# Shaping a nanobody against a proteasome beta subunit

The target is proteasome subunit beta from a Thermoproteota archaeon.

Target sequence: MQVKNNGIYITGTTTVGITYKEGIILGADRRVSDAYNKKVAHKTGKKILQIDDHIVATIAGSVADAQFLIDQLRANAKLYKYYNNRPISVKSIANLASIILFNSRLFPYITEINIGGYDRYGPSLYTVDLLGSLTKEKYIARGSGSPYAMGLIEARYKPELELNEGIIIVVEALKSSISWDLFTGEGIDIAIVDKKGMRFLTEEEINYYISKVETEKR

Starting nanobody, numbered sequentially along the chain: QVQLVESGGGLVQAGGSLRLSCAASGADFDEYAMTWFRQAPGKEREFVAAVTATGSITTYLPSVKGRFTISRDNAKNTVYLQMSSLKPEDTAVYYCGGSPLFNPRSSGLIQYWGQGTQVTVSS

Structure prediction before any mutation:
Amino acid sequence: MQVKNNGIYITGTTTVGITYKEGIILGADRRVSDAYNKKVAHKTGKKILQIDDHIVATIAGSVADAQFLIDQLRANAKLYKYYNNRPISVKSIANLASIILFNSRLFPYITEINIGGYDRYGPSLYTVDLLGSLTKEKYIARGSGSPYAMGLIEARYKPELELNEGIIIVVEALKSSISWDLFTGEGIDIAIVDKKGMRFLTEEEINYYISKVETEKR
Amino acid sequence: QVQLVESGGGLVQAGGSLRLSCAASGADFDEYAMTWFRQAPGKEREFVAAVTATGSITTYLPSVKGRFTISRDNAKNTVYLQMSSLKPEDTAVYYCGGSPLFNPRSSGLIQYWGQGTQVTVSS
């Protein structure tokens, strides 16, 4: 009797985040890979997950480890809000993620997380590696496609970007990674967080920006 | 980065009182739950008291409840431990700690530590 042995599902093959004038933008591709069998596992993977009304994250690495970490952060955000009668800050969620990952360093979660949002201190973006190393960033790219994405973001990024400019940078970066990285693909998801909270772009908005980027490339 | 500095320790007779202070540097002090731990010679660090970021909830080690009071003044970036009815077994180095968790009771959940202040209670 042979038990089917699926490999570890890997997500976040390209995830990006940038700050702009009034908030943050997170973007990711939709492909989930089966690293053991070297194939596409899912074409509609969700790599951008909400932690609180004003805090959102991209996940990379093991799908199971990342989801467990996000569930812990959500629970703590709810408890913090209950006990303090105000929402937790982006920095505090990032610090908590760092503590959780560091405390498990002997048997690490195989995951990295980018955390972004908007609070009373303004927009902010953090990245936490699997050993708990935490940095604050103005822009970030993670995953196998990140070299292609980061090169474009670095070339285009400026302080005080407007929302439309920021979305264009994120779309260009992800499209570059889709074109060149074997593990990145299946479309794009984009989330925005500003003082009004978090929203995902609709498929129509995503298609509009993809078309705009492709037309201007000519 | 947050830095924590404890003060107010010293020698006191049994039944006496001391007030410990922990001054924090950093604009986001009011985002952190603050906690006092203590460590007697040859023992592990022990939770003493915690207060939520806004001061809404306090929690105490059972053996100090009713004798110790934790409070905070977010305008001064300071947390306090008012100790009364002190006993020789309260003798320890007292440490202040900060955590983004709403109610940290384990030393592993503390992100920032102070250097400690010695409290000695004589018979």

Every structure here, and every gain, loss or tie, is a computational estimate rather than a measurement.

## CDR1, CDR2 and the target's Y80 and N84

The first step makes three swaps in the binder: E31Q, Y32F and A53D. E31 forms a salt bridge with target R120 and hydrogen bonds to target Y80 and Y121. Y32 hydrogen bonds to target N95, and A53's backbone to target N84. The triple mutant is predicted to bind far less avidly than the starting design, which remains our reference, the best design so far. No reliable binding pose emerges. Losing the charge that pairs with R120 may contribute, but the swaps cannot be judged separately.

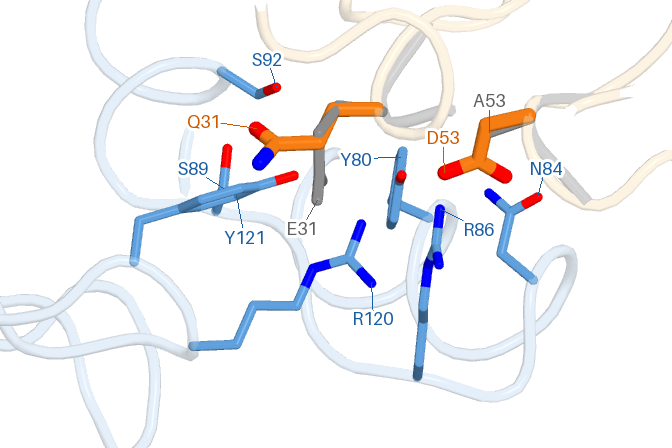
E31Q and A53D laid onto the starting pose near target Y80, N84 and R120, with old side chains gray, new ones orange and target residues blue. These views use one predicted model apiece and draw its polar contacts as dashes; only those that persist from model to model count as bonds in the text.

## CDR3 and the target's helices

Next comes Q111L. The binder's Q111 hydrogen bonds to target N95 and rests against both N95 and I99. The Q111L variant is expected to bind more avidly than the reference, and takes its place. Leucine keeps the packing without the hydrogen bond. Binder Y32 also loses its bond to N95, and D30 its salt bridge with target R86. A gain despite those losses suggests that a nonpolar side chain suits this patch.

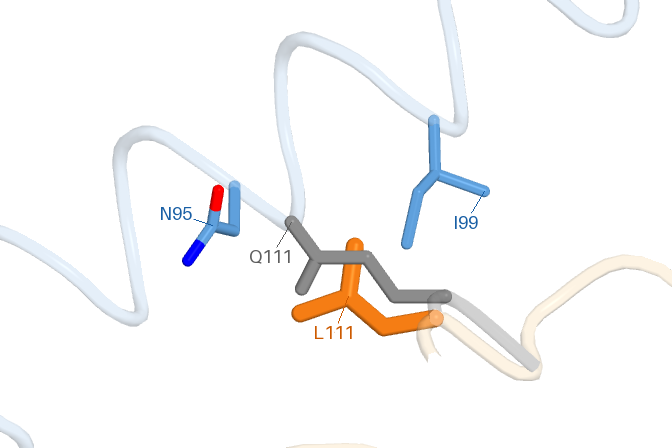
Q111L beside target N95 and I99.

The following step combines I57Y, F102K and L111W. Binder I57 and F102 both lean on target Y83, while L111 covers target N95 and I99. Set against the reference, this variant's predicted binding is far inferior, and it is dropped. It has no dependable pose. Lysine may put a charge where a ring used to pack, or tryptophan may be too bulky, but neither is tested alone.

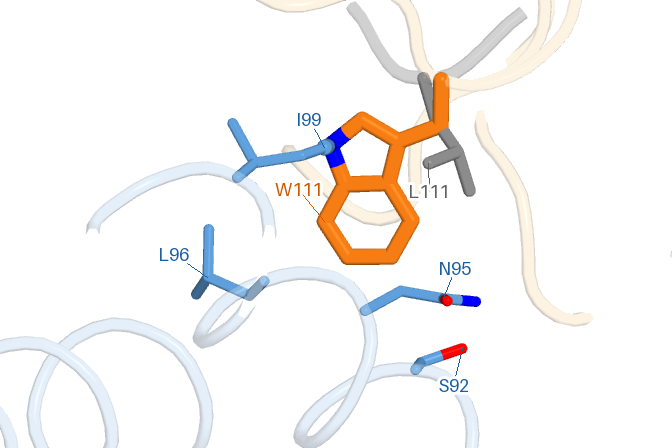
L111W among target S92, N95, L96 and I99.

## CDR2 around the target's Y83 and N84

S56N changes a binder serine that hydrogen bonds to the backbone of target Y83. After S56N, the predicted affinity is about the same, so serine stays. Asparagine makes the same bond, suggesting that either small polar side chain can serve.

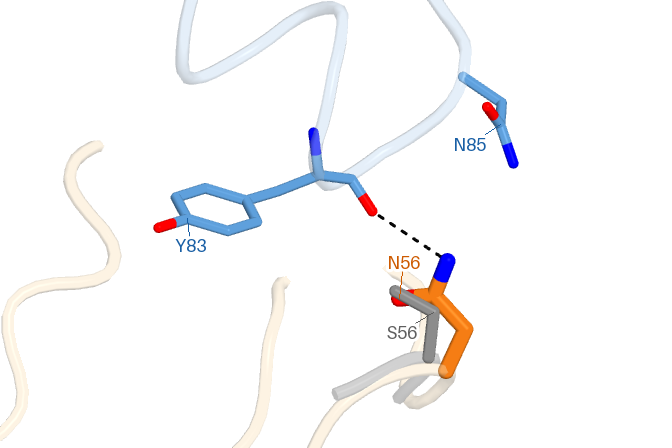
S56N near target Y83 and N85.

Now I57Y is tried alone, replacing the isoleucine that lies against target Y83. The I57Y mutant is predicted to bind more avidly than the reference, and is carried forward with Q111L. Tyrosine still meets Y83, while binder A53 gains packing against target Y80, and P100 against target N95 and I99. The broad aromatic ring may seat the whole binder more snugly. Evidently, I57Y alone does not account for the earlier triple swap's poor showing.

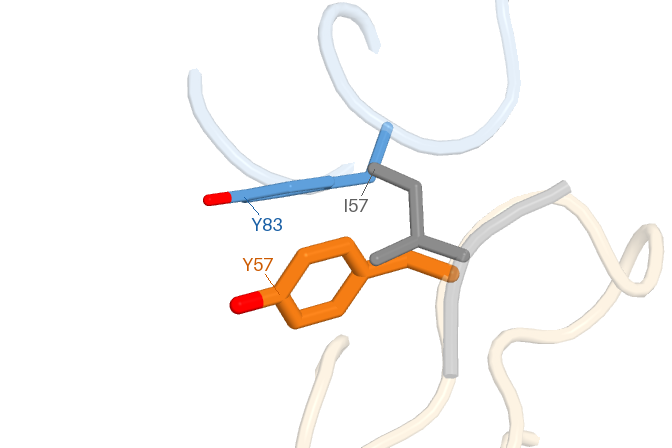
I57Y next to target Y83.

T54I alters a threonine that nestles against target N84 and hydrogen bonds to it through both backbone and side chain. The T54I variant is expected to bind about as well as the reference, and is not kept. Isoleucine retains the backbone bond and the packing, so the threonine hydroxyl appears dispensable.

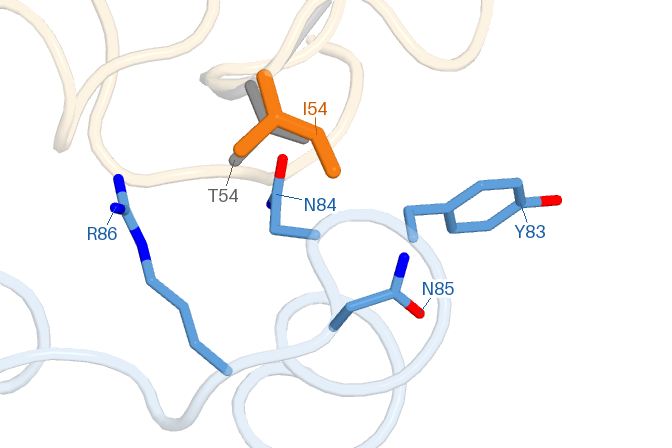
T54I alongside target Y83, N84, N85 and R86.

S56L returns to the serine bonded to target Y83's backbone. Compared with the reference, the variant's modelled binding is inferior, and serine stays again. Leucine finds no lasting contact, and other losses include binder T54's side-chain bond to target N84. Serine and asparagine can both donate a side-chain hydrogen bond while leucine cannot, which plausibly explains the difference.

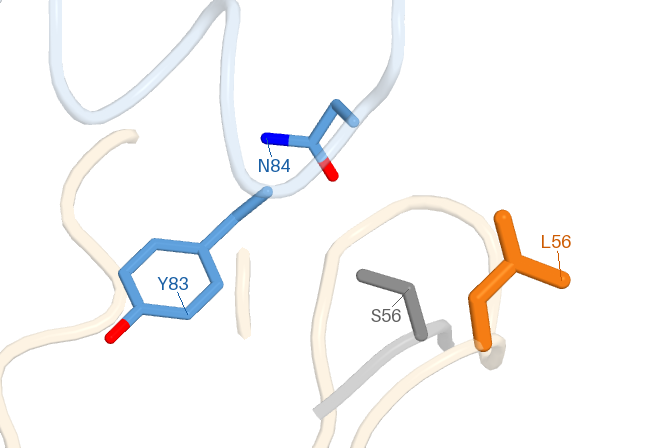
S56L near target Y83 and N84.

## CDR1 beside the target's K91

A27V enlarges a binder residue that has no consistent contact with the target. After A27V, the computed affinity is lower, so alanine remains. Valine makes no stable contact either, but its neighbor D28 loses a salt bridge with target K91 and settles against target Y121. The branched side chain may shift the loop, doing its harm indirectly.

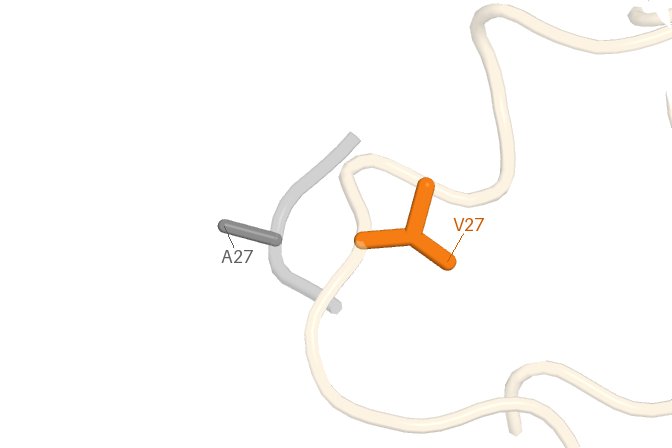
A27V with the earlier binder laid onto the new pose, and no target residue close enough to draw.

D28H replaces the aspartate that pairs with target K91. The D28H mutant is predicted to bind less avidly than the reference, and is set aside. Histidine touches and hydrogen bonds to target Y121 instead, while binder A53 and P100 lose some packing. This swap and A27V both trade K91 for Y121, suggesting that the salt bridge is the more valuable contact.

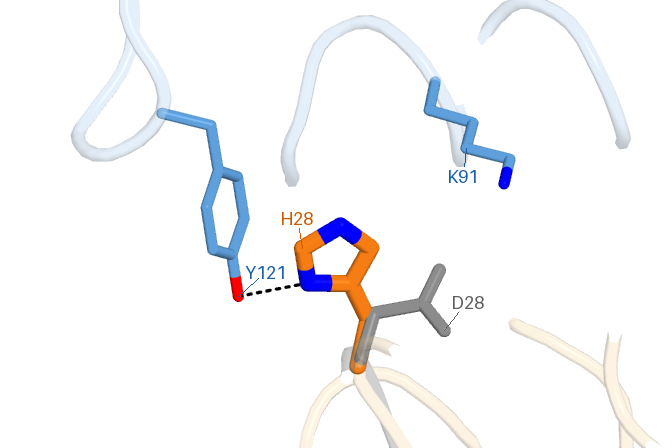
D28H with target K91 and Y121.

## The target's Y80 to N84 stretch and its surroundings

Y57Q exchanges the binder tyrosine resting on target Y83 for a flexible amide. The Y57Q variant is expected to bind less avidly than the reference, so tyrosine stays. Glutamine still reaches Y83, but the A53 and P100 contacts that arrived with tyrosine disappear. That reversal supports the idea that a ring here helps position the other parts of the interface.

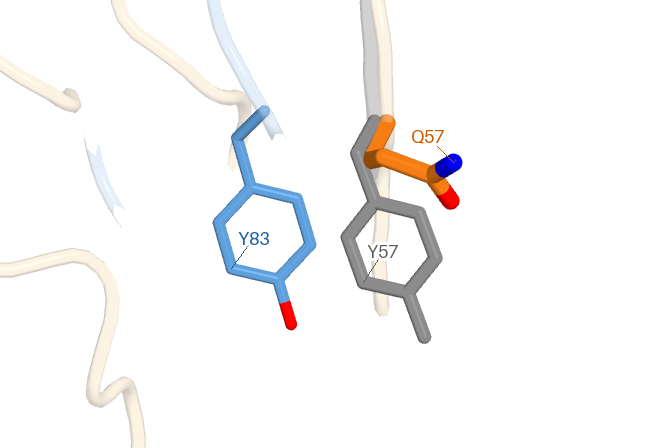
Y57Q next to target Y83.

Another step joins E31L, A53G and T54Y. Binder E31 engages target Y80, R120 and Y121; A53 touches Y80; and both A53 and T54 hydrogen bond to target N84. Set against the reference, the variant's computed binding is far inferior, and none of the swaps is kept. Its placement on the target is uncertain. As in the first step, the acid at position 31 is gone, a plausible cause, though both steps also change A53.

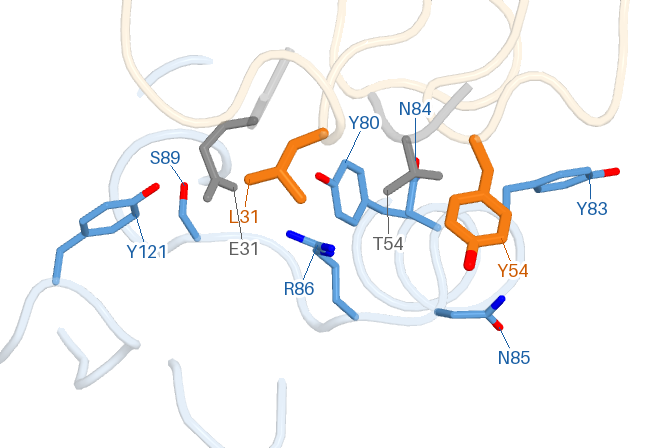
E31L and T54Y near target Y80, Y83, N84, R86 and Y121.

T52I changes a binder threonine that only grazes target Y83 and N84. After T52I, the expected affinity is about the same, and the reference stands. Isoleucine packs against both residues, and the backbones of binder P100 and F102 gain hydrogen bonds to target N76. However, binder S56 loses its bond to Y83, so the gains and the loss may cancel.

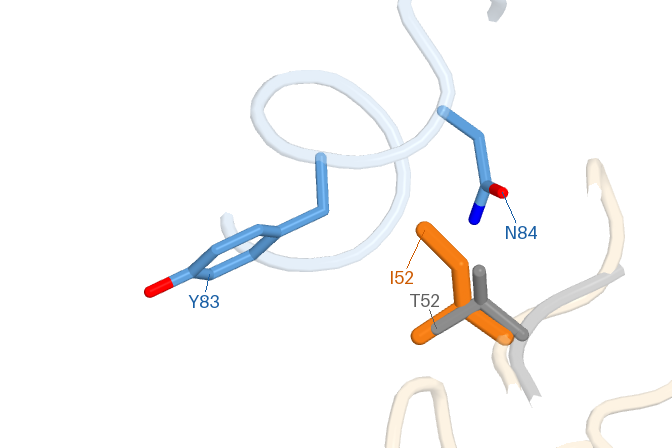
T52I beside target Y83 and N84.

E31D, T52N and G108K arrive together. Binder E31 pairs with target R120 and bonds to target Y80 and Y121, T52 skims target Y83 and N84, and G108's backbone bonds to target N103. This mutant is predicted to bind more avidly than the reference, and all three swaps are carried forward.

The shorter D31 keeps the salt bridge, the Y121 contacts and the backbone bond to Y80, giving up its side-chain bond to Y80. N52 hydrogen bonds to Y83's backbone and to N84, while binder T54 loses its side-chain bond to N84. K108 simply preserves the backbone bond. N52's new bonds are an appealing explanation, but no single swap can claim the gain.

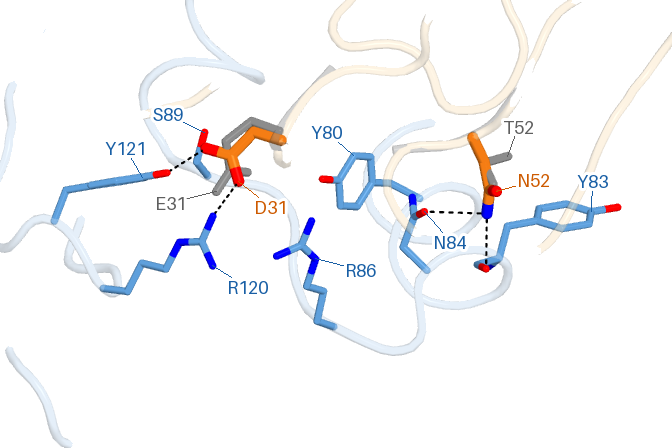
E31D and T52N with target Y80, Y83, N84, R120 and Y121.

## CDR3 at the target's N95

L111G removes the binder side chain that now lies against target N95. The L111G variant is expected to bind less avidly than the reference, so leucine stays. Glycine only brushes target I99, and binder F102 loses its contact with target L79. The lost packing probably matters, and glycine may also loosen the loop.

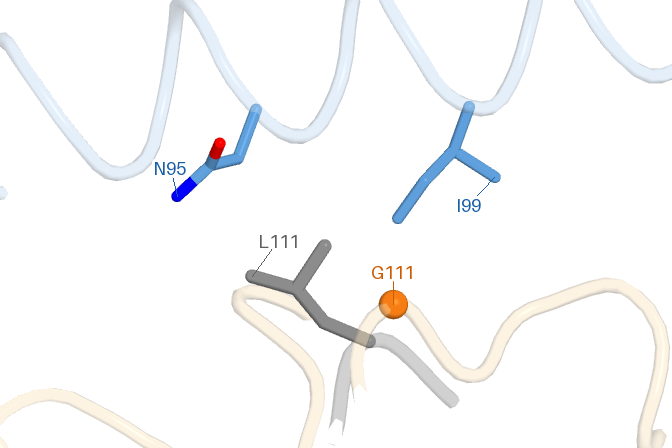
L111G beside target N95 and I99.

## The whole interface

The best design carries E31D, T52N, I57Y, G108K and Q111L. It is predicted to bind far better than the starting nanobody, with a confidently modelled interface.

Final sequence: QVQLVESGGGLVQAGGSLRLSCAASGADFDDYAMTWFRQAPGKEREFVAAVNATGSYTTYLPSVKGRFTISRDNAKNTVYLQMSSLKPEDTAVYYCGGSPLFNPRSSKLILYWGQGTQVTVSS

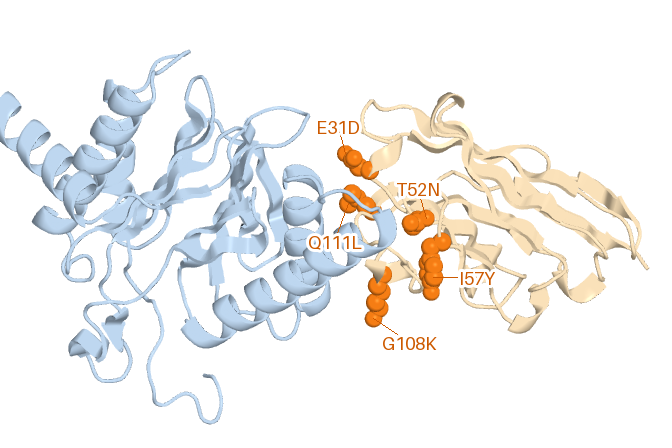
The final complex, with the target pale blue, the binder pale orange and side chains that differ from the start shown as orange spheres.

In CDR1, the predictions favor acidic side chains facing the target's basic ones: binder D28 for K91, and D30 and D31 for R120. In CDR2, they favor tyrosine at 57 against target Y83, and serine or asparagine at 56, although S56 is not among the final contacts. Asparagine at 52 fits target Y83 and N84, with the caveat that it arrived alongside other swaps. Positions 53 and 54 hold N84 through their backbones, and 54 accepts threonine or isoleucine.

In CDR3, the favored surface is largely nonpolar. Leucine at 111 covers target N95, P100 and L101 meet target L96, and F102 lies against target L79 and Y83. Of these, only position 111 is tested alone. Position 108 reaches target N103 through its backbone.

The predictions argue against valine at 27, histidine at 28, leucine at 56, glutamine at 57 and glycine at 111. Removing the acid at 31, or introducing lysine at 102 or tryptophan at 111, also looks risky, though that evidence comes only from combined swaps.